The surface this nanobody covers is a mostly helical stretch where hydrophobic side chains lie among polar and charged ones. It sits toward the C-terminal end of the target, a periplasmic heavy metal sensor from Mesonia, or possibly one domain of that protein.

Target sequence: MKSIISLLLIGFLTINIQAQEVLASEVTPQIEQQVENEVKILKNKLALTGKQESLIRLKLKNFGVKEQEIIKSSLQPEEKKKAVMALKQNEVLEMRNILTDAQYNQYVSMMLEKK

Starting nanobody: QVKLEESGGGLVQAGRSLRLSCAASEHTDDIWIMGWFRQAPGKERESVAVIFFFVGKTSYADSVKGRFTISRDNAKKTLYLQMNSLKPEDTAVYYCAAKDYSPDYKASWGQGTQVTVSS

Co-folded model of the target and the binder:
């Protein structure tokens, strides 16, 4: 009983702690600067609230770290390209959980206008 | 580069329907998002409906929810916009747009098709 519970708790705690530590330790100054630039654009274009801004900042940092992991991986160049695009699509979809319908439609429009 | 060609616009009475088509060119394997936009005279272009290819999800402007349906025929590489219960305020030039997942990130736009809804 105690060993089984300890294994489950250690496994859950290790995954949570390791995911959080990896995120914090892997957020480079370049990622932070890129996130702040993107948040500034989104705040101006979408009239973000302070709460929306904070949630988006956290999400973009997480995606920035995941993008770096893909870039540094041993995947072939075409596989890296596809993984980054899938990550970006997930980012776009997860923004729906933060933005209103009107903001989200504007957000998607900005993506189609971006070079 | 994806080339897009819209068709299906025209003059129609309020309450009626139109179906717009957007044919995509030989670069369709790289497309990951497509959508319909519209621009009425003197107004900014606005998003109408978007489809996300990887997850198969759609998004609609509030003004068209329940009346418009975006869909795709994978075999024909064609995007559709079924527009039901049309209103005079739907009058606009409708544009198809696509973004591939190329690192060079180029959005492609069609030439537009006029939809005019008369009362």
């Amino acid at each position: 009983m105690k060993s089984i519970i300890s294994l489950l708790l250690i496994g859950f705690l290790t995954i949570n702690i390791q995911a959080q530590e990896v995120l914090a330790s892997e957020v480079t100054p370049q990622i932070e600067q890129q996130v702040e630039n993107e948040v500034k654009i989104l705040k101006n274009k979408l009239a973000l609230t302070g709460k929306q801004e904070s949630l988006i900042r956290l999400k973009l940092k997480n995606f920035g770290v995941k993008e770096q992991e893909i870039i540094k991986s041993s995947l072939q160049p075409e596989e890296k390209k596809k993984a980054v695009m899938a990550l970006k699509q997930n980012e776009v979809l997860e923004m729906r959980n933060i933005l209103t319908d009107a903001q989200y439609n504007q957000y998607v429009s900005m993506m189609l206008e971006k070079k | 580069q994806v080339k897009l060609e819209e068709s299906g616009g025209g003059l129609v009475q309020a309450g009626r329907s139109l179906r717009l088509s957007c044919a995509a060119s030989e670069h369709t394997d790289d497309i990951w998002i497509m959508g319909w936009f519209r621009q009425a005279p003197g107004k900014e272009r606005e998003s109408v409906a978007v489809i996300f290819f990887f997850v198969g999800k759609t998004s609609y402007a509030d003004s068209v929810k329940g009346r418009f349906t975006i869909s795709r025929d994978n075999a024909k590489k064609t995007l559709y916009l079924q527009m039901n219960s049309l209103k005079p305020e739907d009058t606009a030039v409708y544009y198809c747009a696509a973004k591939d997942y190329s690192p060079d990130y180029k959005a492609s736009w069609g030439q537009g098709t006029q939809v005019t809804v008369s009362s």

All structures here are models, and every effect on binding comes from calculation rather than experiment. Residues are numbered sequentially along each chain, not by an antibody scheme. Substitutions are always in the binder, and each variant is built on and compared with the reference, the best design up to that point.

## Lysine 99

Lys99, in the binder's CDR3, only grazes target Met111 and Leu112. Does Lys99Phe make this binder stickier to the target?

Prediction: No, about equally sticky. The new ring rests against target Leu112, but this hydrophobic contact seems too peripheral to matter. The starting design remains the reference.

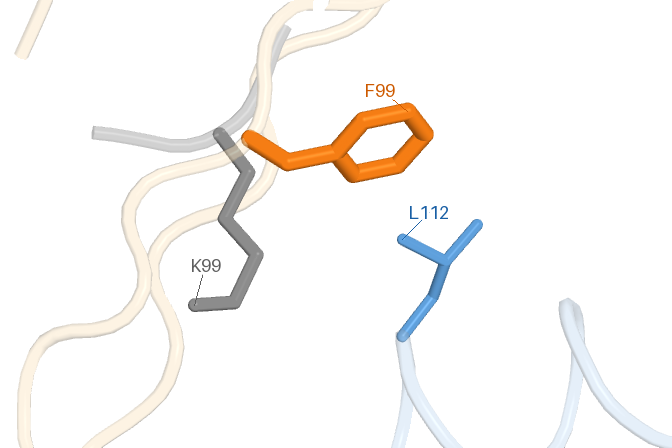
Lys99Phe beside target Leu112, with the old side chain in gray, the new one in orange and target residues in blue. In every panel, a dashed line is a polar contact in that particular model; the text follows the consensus of the predictions, so the two can differ.

## Tyrosine 105

Binder Tyr105, also in CDR3, brushes target Met111. Which direction does the affinity move with Tyr105Phe?

Prediction: Nowhere; it stays about level. Phenylalanine makes no lasting contact with the target, which suggests that the tyrosine's hydroxyl and its light touch contribute little. The substitution is not kept.

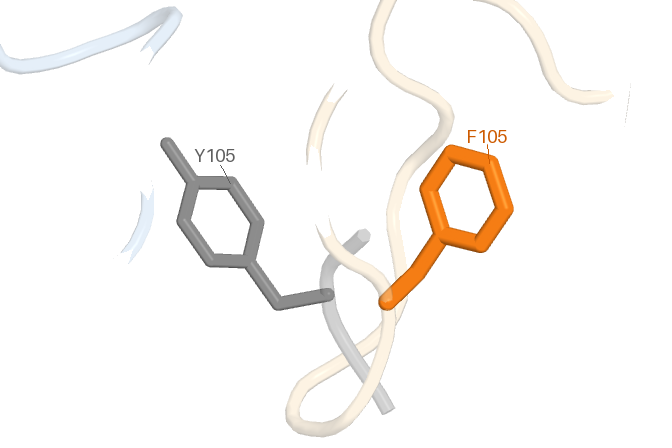
Tyr105Phe, with no target residue near enough to be drawn.

## Two CDR3 tyrosines

Binder Tyr101 lies against target Lys81 and Met85, while binder Tyr105 is at the fringe by target Met111. What does Tyr101Gly/Tyr105Asp do to the strength of the complex?

Prediction: Nothing notable. Gly101 just reaches target Met85, Asp105 just reaches target Lys114, and binder Lys99 gains a hydrogen bond to the backbone of target Met111. Either the rings are dispensable or gains offset losses. The reference stands.

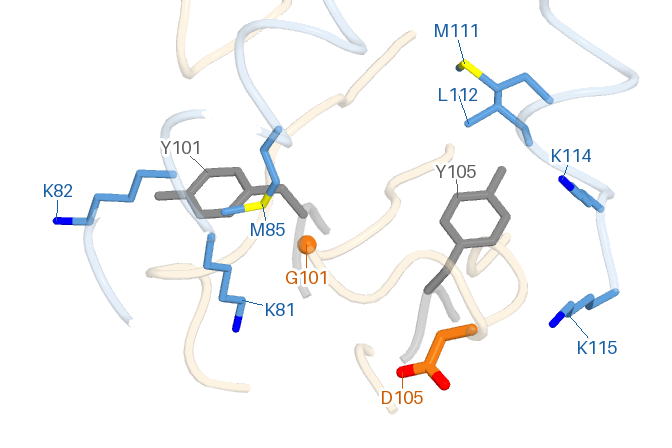
Tyr101Gly/Tyr105Asp near target Lys81, Met85, Met111 and Lys114.

## Positions 52 and 105

Phe52, in the binder's CDR2, nestles among target Gln89, Val92, Leu93, Tyr104 and Val108, and binder Tyr105 skims target Met111. Is binding better after Phe52Tyr/Tyr105Met, or not?

Prediction: Not. It's worse, and the pair is dropped. The modelled placement is too uncertain for contacts to be read. A hydroxyl forced into a largely hydrophobic patch is a plausible cause, especially as position 105 tolerates other changes, but the two substitutions are not separated.

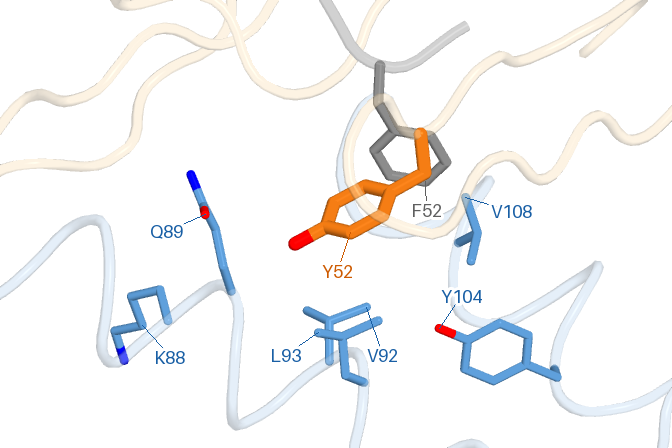
Phe52Tyr among target Gln89, Val92, Leu93, Tyr104 and Val108.

## Phenylalanine 54

Binder Phe54, in CDR2, leans on target Ala86 and Gln89, and its backbone hydrogen-bonds to Gln89. Does Phe54Pro do anything to binding at all?

Prediction: Not really, it's neutral. Proline keeps only a faint contact with target Gln89, and the backbone bonds to that residue from binder positions 54 and 32 both disappear. The contacts do not explain why this costs so little. The reference is unchanged.

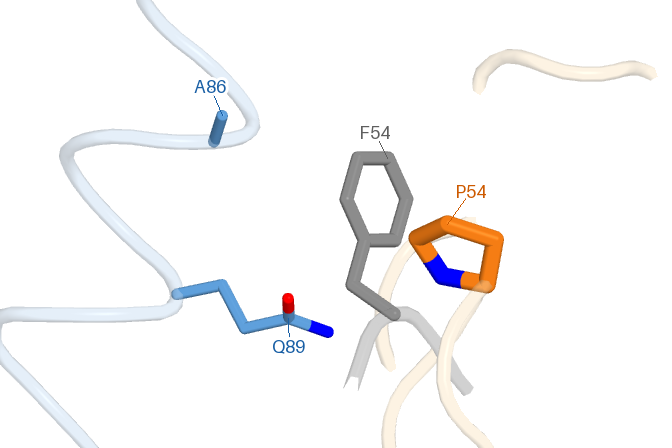
Phe54Pro next to target Ala86 and Gln89.

## Proline 103

Pro103, in the binder's CDR3, has no persistent contact with the target. Does Pro103Trp make the binder stickier?

Prediction: No, about equally sticky. Tryptophan finds no stable partner either, so its large surface presumably goes unused. It is not carried forward.

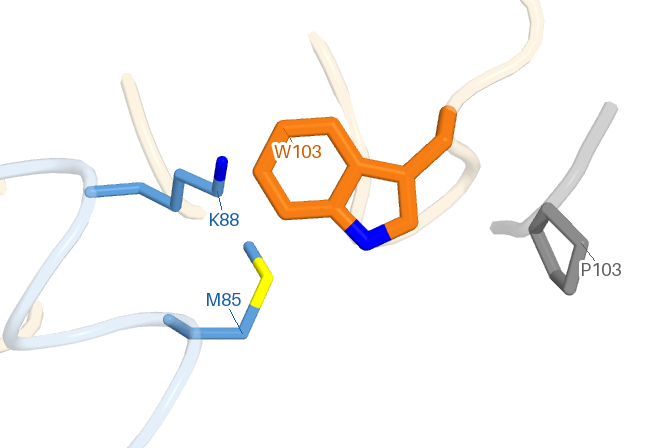
Pro103Trp with target Met85 and Lys88.

## A charge at position 52

The ring of binder Phe52 covers the patch around target Val92, Leu93 and Val108. Which direction does the affinity move with Phe52Arg?

Prediction: Downward, by a long way. No reliable binding geometry emerges. Arginine probably fails to reproduce the ring's fit, and burying its charge among hydrophobic side chains would be costly. Phe52 stays.

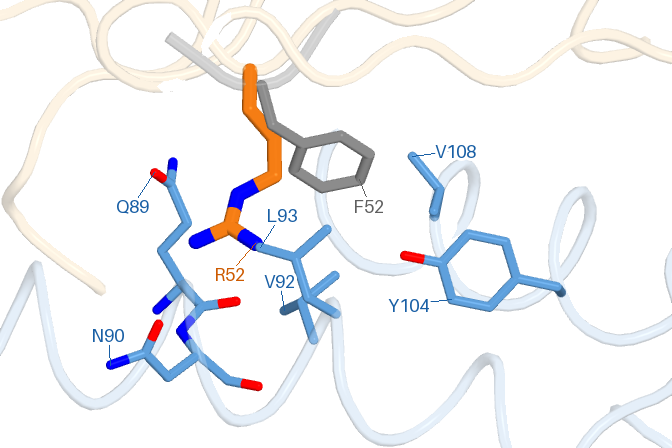
Phe52Arg overlaid on the reference pose, amid target Gln89, Val92, Leu93, Tyr104 and Val108.

## Positions 32 and 101

Trp32, in the binder's CDR1, contacts target Lys88, Gln89 and Met111, with a backbone hydrogen bond to Gln89. Binder Tyr101 sits on target Lys81 and Met85. What does Trp32Leu/Tyr101Asp do to the strength of the complex?

Prediction: Strengthens it greatly, and this variant becomes the reference. Leu32 fits against target Met85, Lys88 and Gln89 and keeps the backbone bond. Binder Asp101 lies along target Met85 and Lys88, forming a salt bridge with the lysine. The backbones of binder Ile31 and Phe53 now also hydrogen-bond to target Gln89, and binder Val55 meets target Asn90.

Smaller side chains may let the loops settle closer while the acid complements a lysine-rich helix, though the credit belongs to the pair.

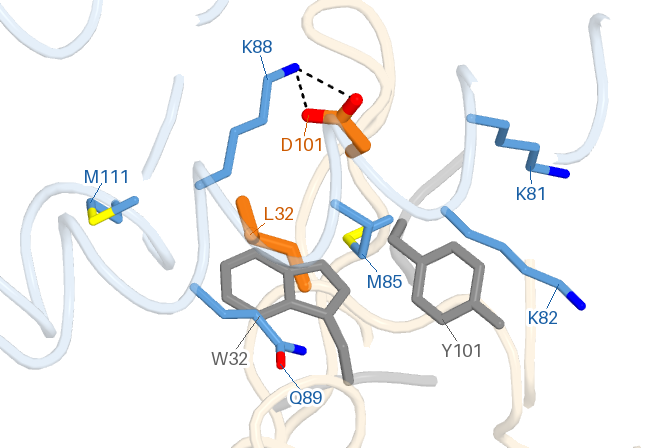
Trp32Leu/Tyr101Asp facing target Lys81, Met85, Lys88, Gln89 and Met111.

## Amides in CDR2

In the new reference, binder Phe52 contacts target Gln89, Val92 and Leu93. Binder Phe54 spans target Lys82, Met85, Ala86 and Gln89, with its backbone bonded to Gln89. Is binding better after Phe52Gln/Phe54Asn, or not?

Prediction: Not. It's far worse. Gln52 stays on target Val92 and Leu93 and hydrogen-bonds to the backbone of target Gln89, but Asn54 hardly reaches the target. The nanobody shifts, and its Ile31 and Leu32 lose their backbone bonds to target Gln89. New contacts, such as binder Ile33 on target Val108, apparently cannot make up for those bonds and the missing rings. Neither substitution is kept.

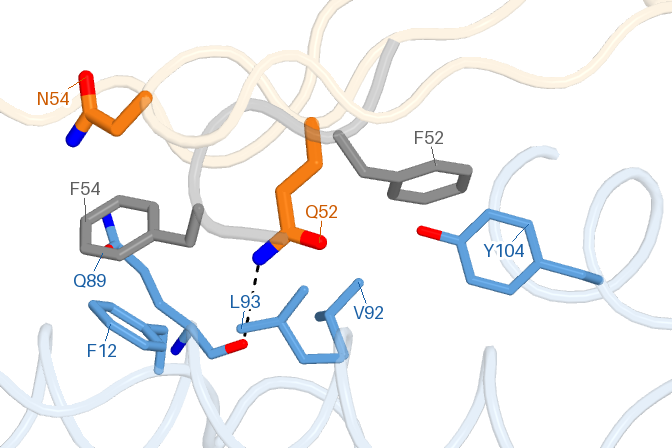
Phe52Gln/Phe54Asn near target Gln89, Val92, Leu93 and Tyr104.

## Alanine 107

Ala107, in the binder's CDR3, touches target Leu112. Does Ala107Ser do anything to binding at all?

Prediction: Yes, it weakens it sharply, so alanine stays. Serine still touches target Leu112, and binder Asp101 even gains a salt bridge to target Lys81. However, binder Ile31 loses its backbone bond to target Gln89, and binder Leu32 leaves target Lys88. A hydroxyl may suit the leucine neighbour poorly, but the contacts do not fully explain so large an effect.

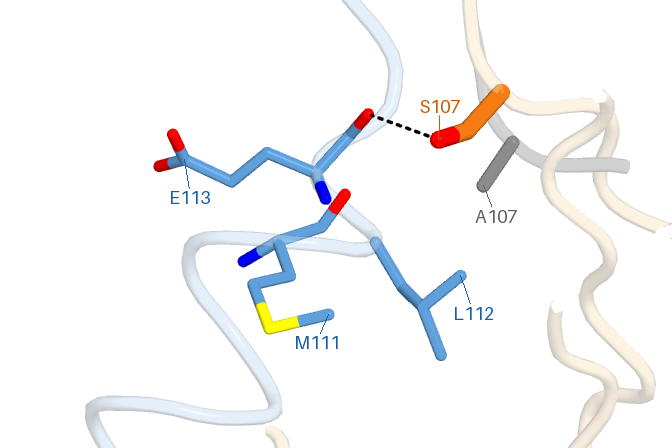
Ala107Ser beside target Met111, Leu112 and Glu113.

## Positions 59 and 103

Binder Ser59, in CDR2, hydrogen-bonds to target Arg96, while binder Pro103 has no regular partner. Does Ser59Tyr/Pro103Tyr make the binder stickier?

Prediction: No, much less sticky. Tyr59 trades the hydrogen bond for packing against target Arg96 and Tyr104. Tyr103 reaches target Phe63 and Lys88 and hydrogen-bonds to target Glu67. The binder moves, losing the bond from its Ile31 to target Gln89 and the contact of its Phe37 with target Val108. The added bulk may displace a better fit, with neither tyrosine singled out. The reference stands.

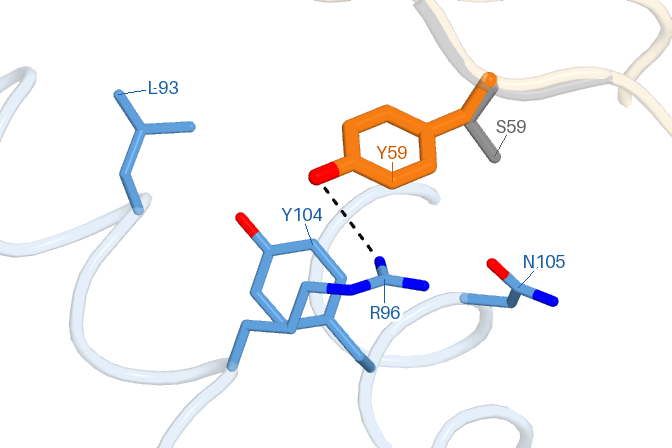
Ser59Tyr near target Leu93, Arg96, Tyr104 and Asn105.

## Valine at position 54

Binder Phe54 stretches along the target helix from Lys82 to Gln89. Which direction does the affinity move with Phe54Val?

Prediction: Downward. Valine keeps target Met85, Ala86 and the backbone bond to Gln89, but falls short of Lys82. Binder Asp30 loses its salt bridge to target Lys81, and binder Ile31 its bond to target Gln89, although binder Asp62 and Asp101 gain salt bridges to target Arg96 and Lys81, respectively. Shorter reach and a loosened CDR1 may account for the decline. Valine is not kept.

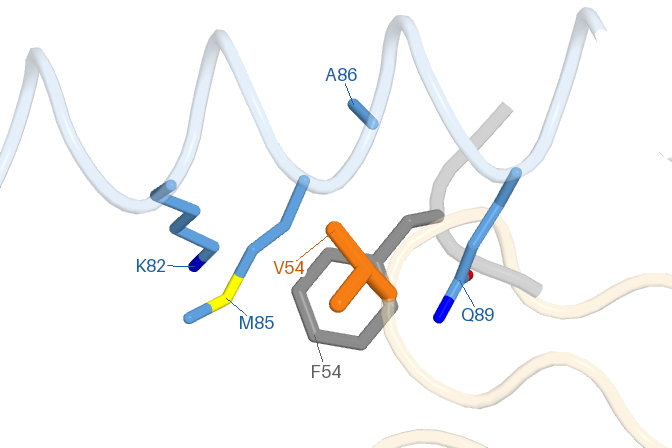
Phe54Val against target Lys82, Met85, Ala86 and Gln89.

## Glutamate at position 54

The same binder ring, Phe54, contacts target Lys82, Met85, Ala86 and Gln89. What does Phe54Glu do to the strength of the complex?

Prediction: Weakens it greatly, and the reference stays. Glutamate holds target Met85 and Ala86 and retains the backbone bond, but no longer packs against Lys82 or Gln89. Binder Ile31 again loses its bond to target Gln89, and binder Leu32 slips off target Lys88. In this loop setting, the acid seems unable to take over the ring's role.

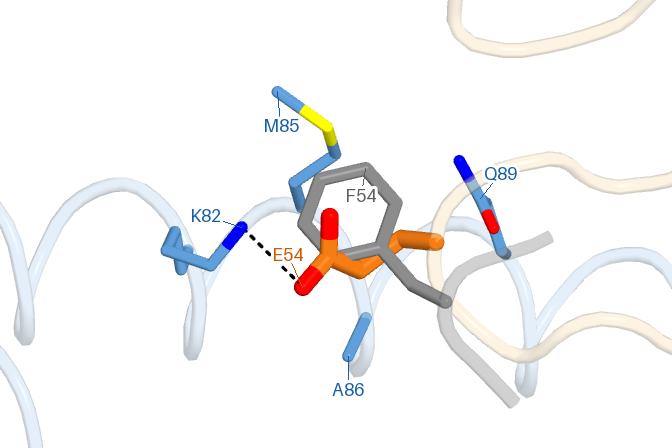
Phe54Glu with target Lys82, Met85, Ala86 and Gln89.

## Methionine at position 52

Binder Phe52 rests on target Gln89, Val92 and Leu93. Is binding better after Phe52Met, or not?

Prediction: Not. It's much worse, and the model cannot place the binder with confidence. Since methionine is also hydrophobic, the site probably needs the flat, rigid shape of phenylalanine as well as its nonpolar character. Phe52 is retained.

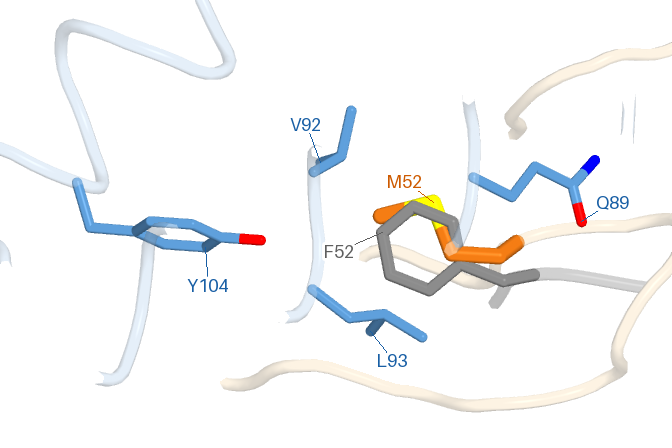
Phe52Met beside target Gln89, Val92, Leu93 and Tyr104.

## Phenylalanine 53

Phe53, in the binder's CDR2, engages the target through a backbone hydrogen bond to Gln89. Does Phe53Pro do anything to binding at all?

Prediction: Yes, it strengthens it, making this the new reference. Proline gives up that bond and only grazes target Gln89. Binder Phe54 stops packing on Gln89 and binder Val55 leaves target Asn90, while framework Trp109 gains a hydrogen bond to the backbone of target Leu112. The contacts alone hardly explain the gain; proline may hold CDR2 in a favorable shape.

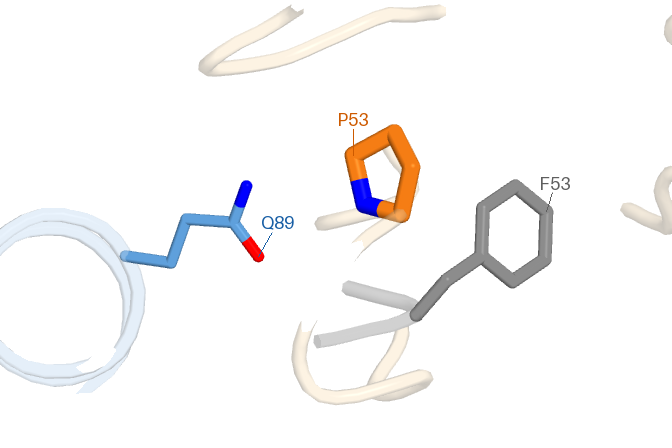
Phe53Pro next to target Gln89.

## Proline 53

Binder Pro53 makes only glancing contact with target Gln89. Does Pro53Thr make the binder stickier?

Prediction: No, far less sticky. Threonine restores the backbone bond to target Gln89, but binder Ile31 loses its own bond to that residue and binder Leu32 parts from target Lys88. This supports the inference that loop shape matters more here than a hydrogen bond from position 53. Proline stays.

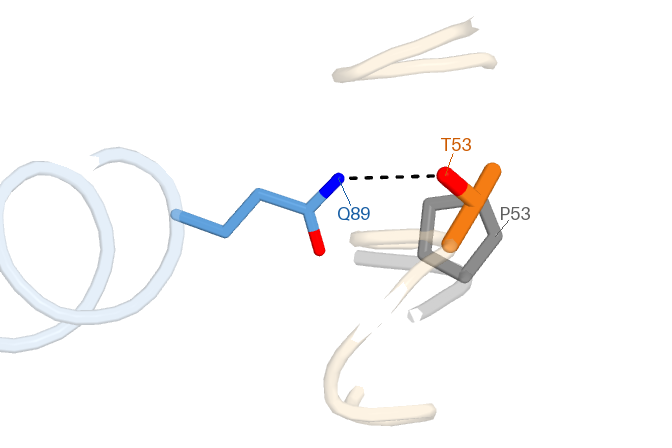
Pro53Thr alongside target Gln89.

## Aspartate 101

Binder Asp101 lies against target Met85 and Lys88 and forms a salt bridge with the lysine. Which direction does the affinity move with Asp101Phe?

Prediction: Downward. The ring covers target Met85, Lys88 and Gln89, but cannot pair with a charge. The salt bridge appears to be worth more than the added packing, which suggests the aspartate contributes to the earlier Trp32Leu/Tyr101Asp gain. It is retained.

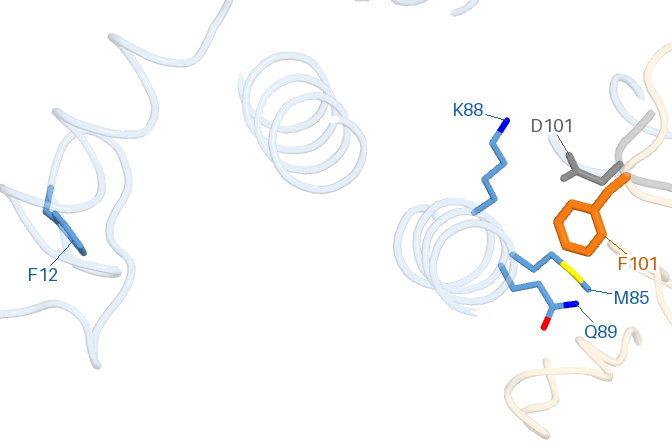
Asp101Phe near target Met85, Lys88 and Gln89.

## Position 54 beside proline

With Pro53 as its neighbour, binder Phe54 contacts target Lys82, Met85 and Ala86, and its backbone bonds to target Gln89. What does Phe54Glu do to the strength of this complex?

Prediction: Strengthens it, and the variant becomes the reference. Glutamate preserves all those contacts, including the one with target Lys82 that it lacks when position 53 is phenylalanine. Proline may position the acid better along this positively charged helix, although no salt bridge from Glu54 is modelled. A change of one neighbour thus reverses the predicted effect of the same substitution.

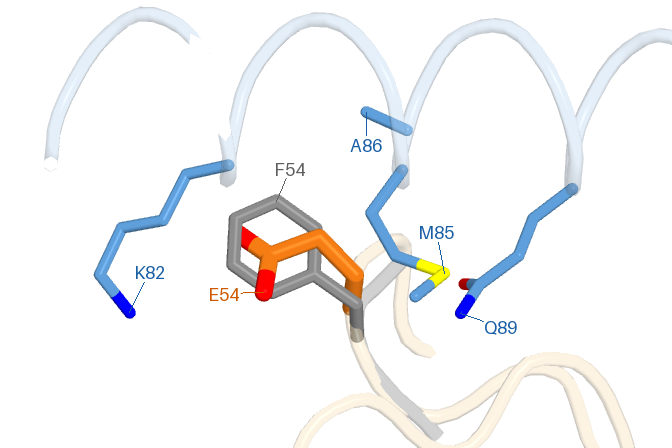
Phe54Glu in the Pro53 design, with target Lys82, Met85, Ala86 and Gln89.

## What the target wants

The best design overall carries Trp32Leu/Phe53Pro/Phe54Glu/Tyr101Asp. It is predicted to bind far better than the starting nanobody, and its interface is modelled with confidence.

Final sequence: QVKLEESGGGLVQAGRSLRLSCAASEHTDDILIMGWFRQAPGKERESVAVIFPEVGKTSYADSVKGRFTISRDNAKKTLYLQMNSLKPEDTAVYYCAAKDDSPDYKASWGQGTQVTVSS

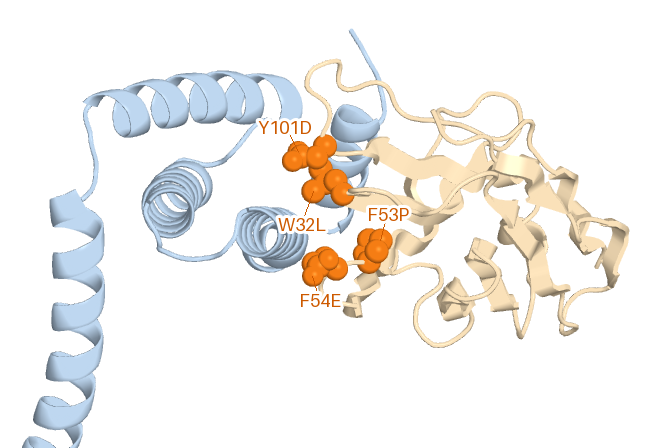
The whole final complex, with the target in pale blue, the binder in pale orange and the side chains that differ from the start as orange spheres.

The predictions favor a binder that surrounds target Gln89 with backbone hydrogen bonds, here from positions 31, 32, 54 and 55. The bond from Ile31 disappears in many of the poorer variants. Next to this anchor, target Val92 and Leu93 call for phenylalanine at binder position 52. Target Val108 and Leu112 form a further hydrophobic patch, with binder Phe37 covering both and Ala107 and Trp109 meeting the leucine.

Along the lysine-rich helix, the models favor acids: binder Asp30 for target Lys81, and binder Asp101 for target Lys88, with Leu32 packed alongside. At the other edge, binder Asp62 pairs with target Arg96. In CDR2, the preferred combination is Pro53 with Glu54.

The predictions argue against replacing binder Phe52, putting serine at 107 or threonine at 53, trading Asp101 for phenylalanine, adding tyrosines at 59 and 103 together, and using Glu54 while Phe53 remains. Single aromatic substitutions at binder positions 99, 103 and 105 bring no predicted benefit in the starting design.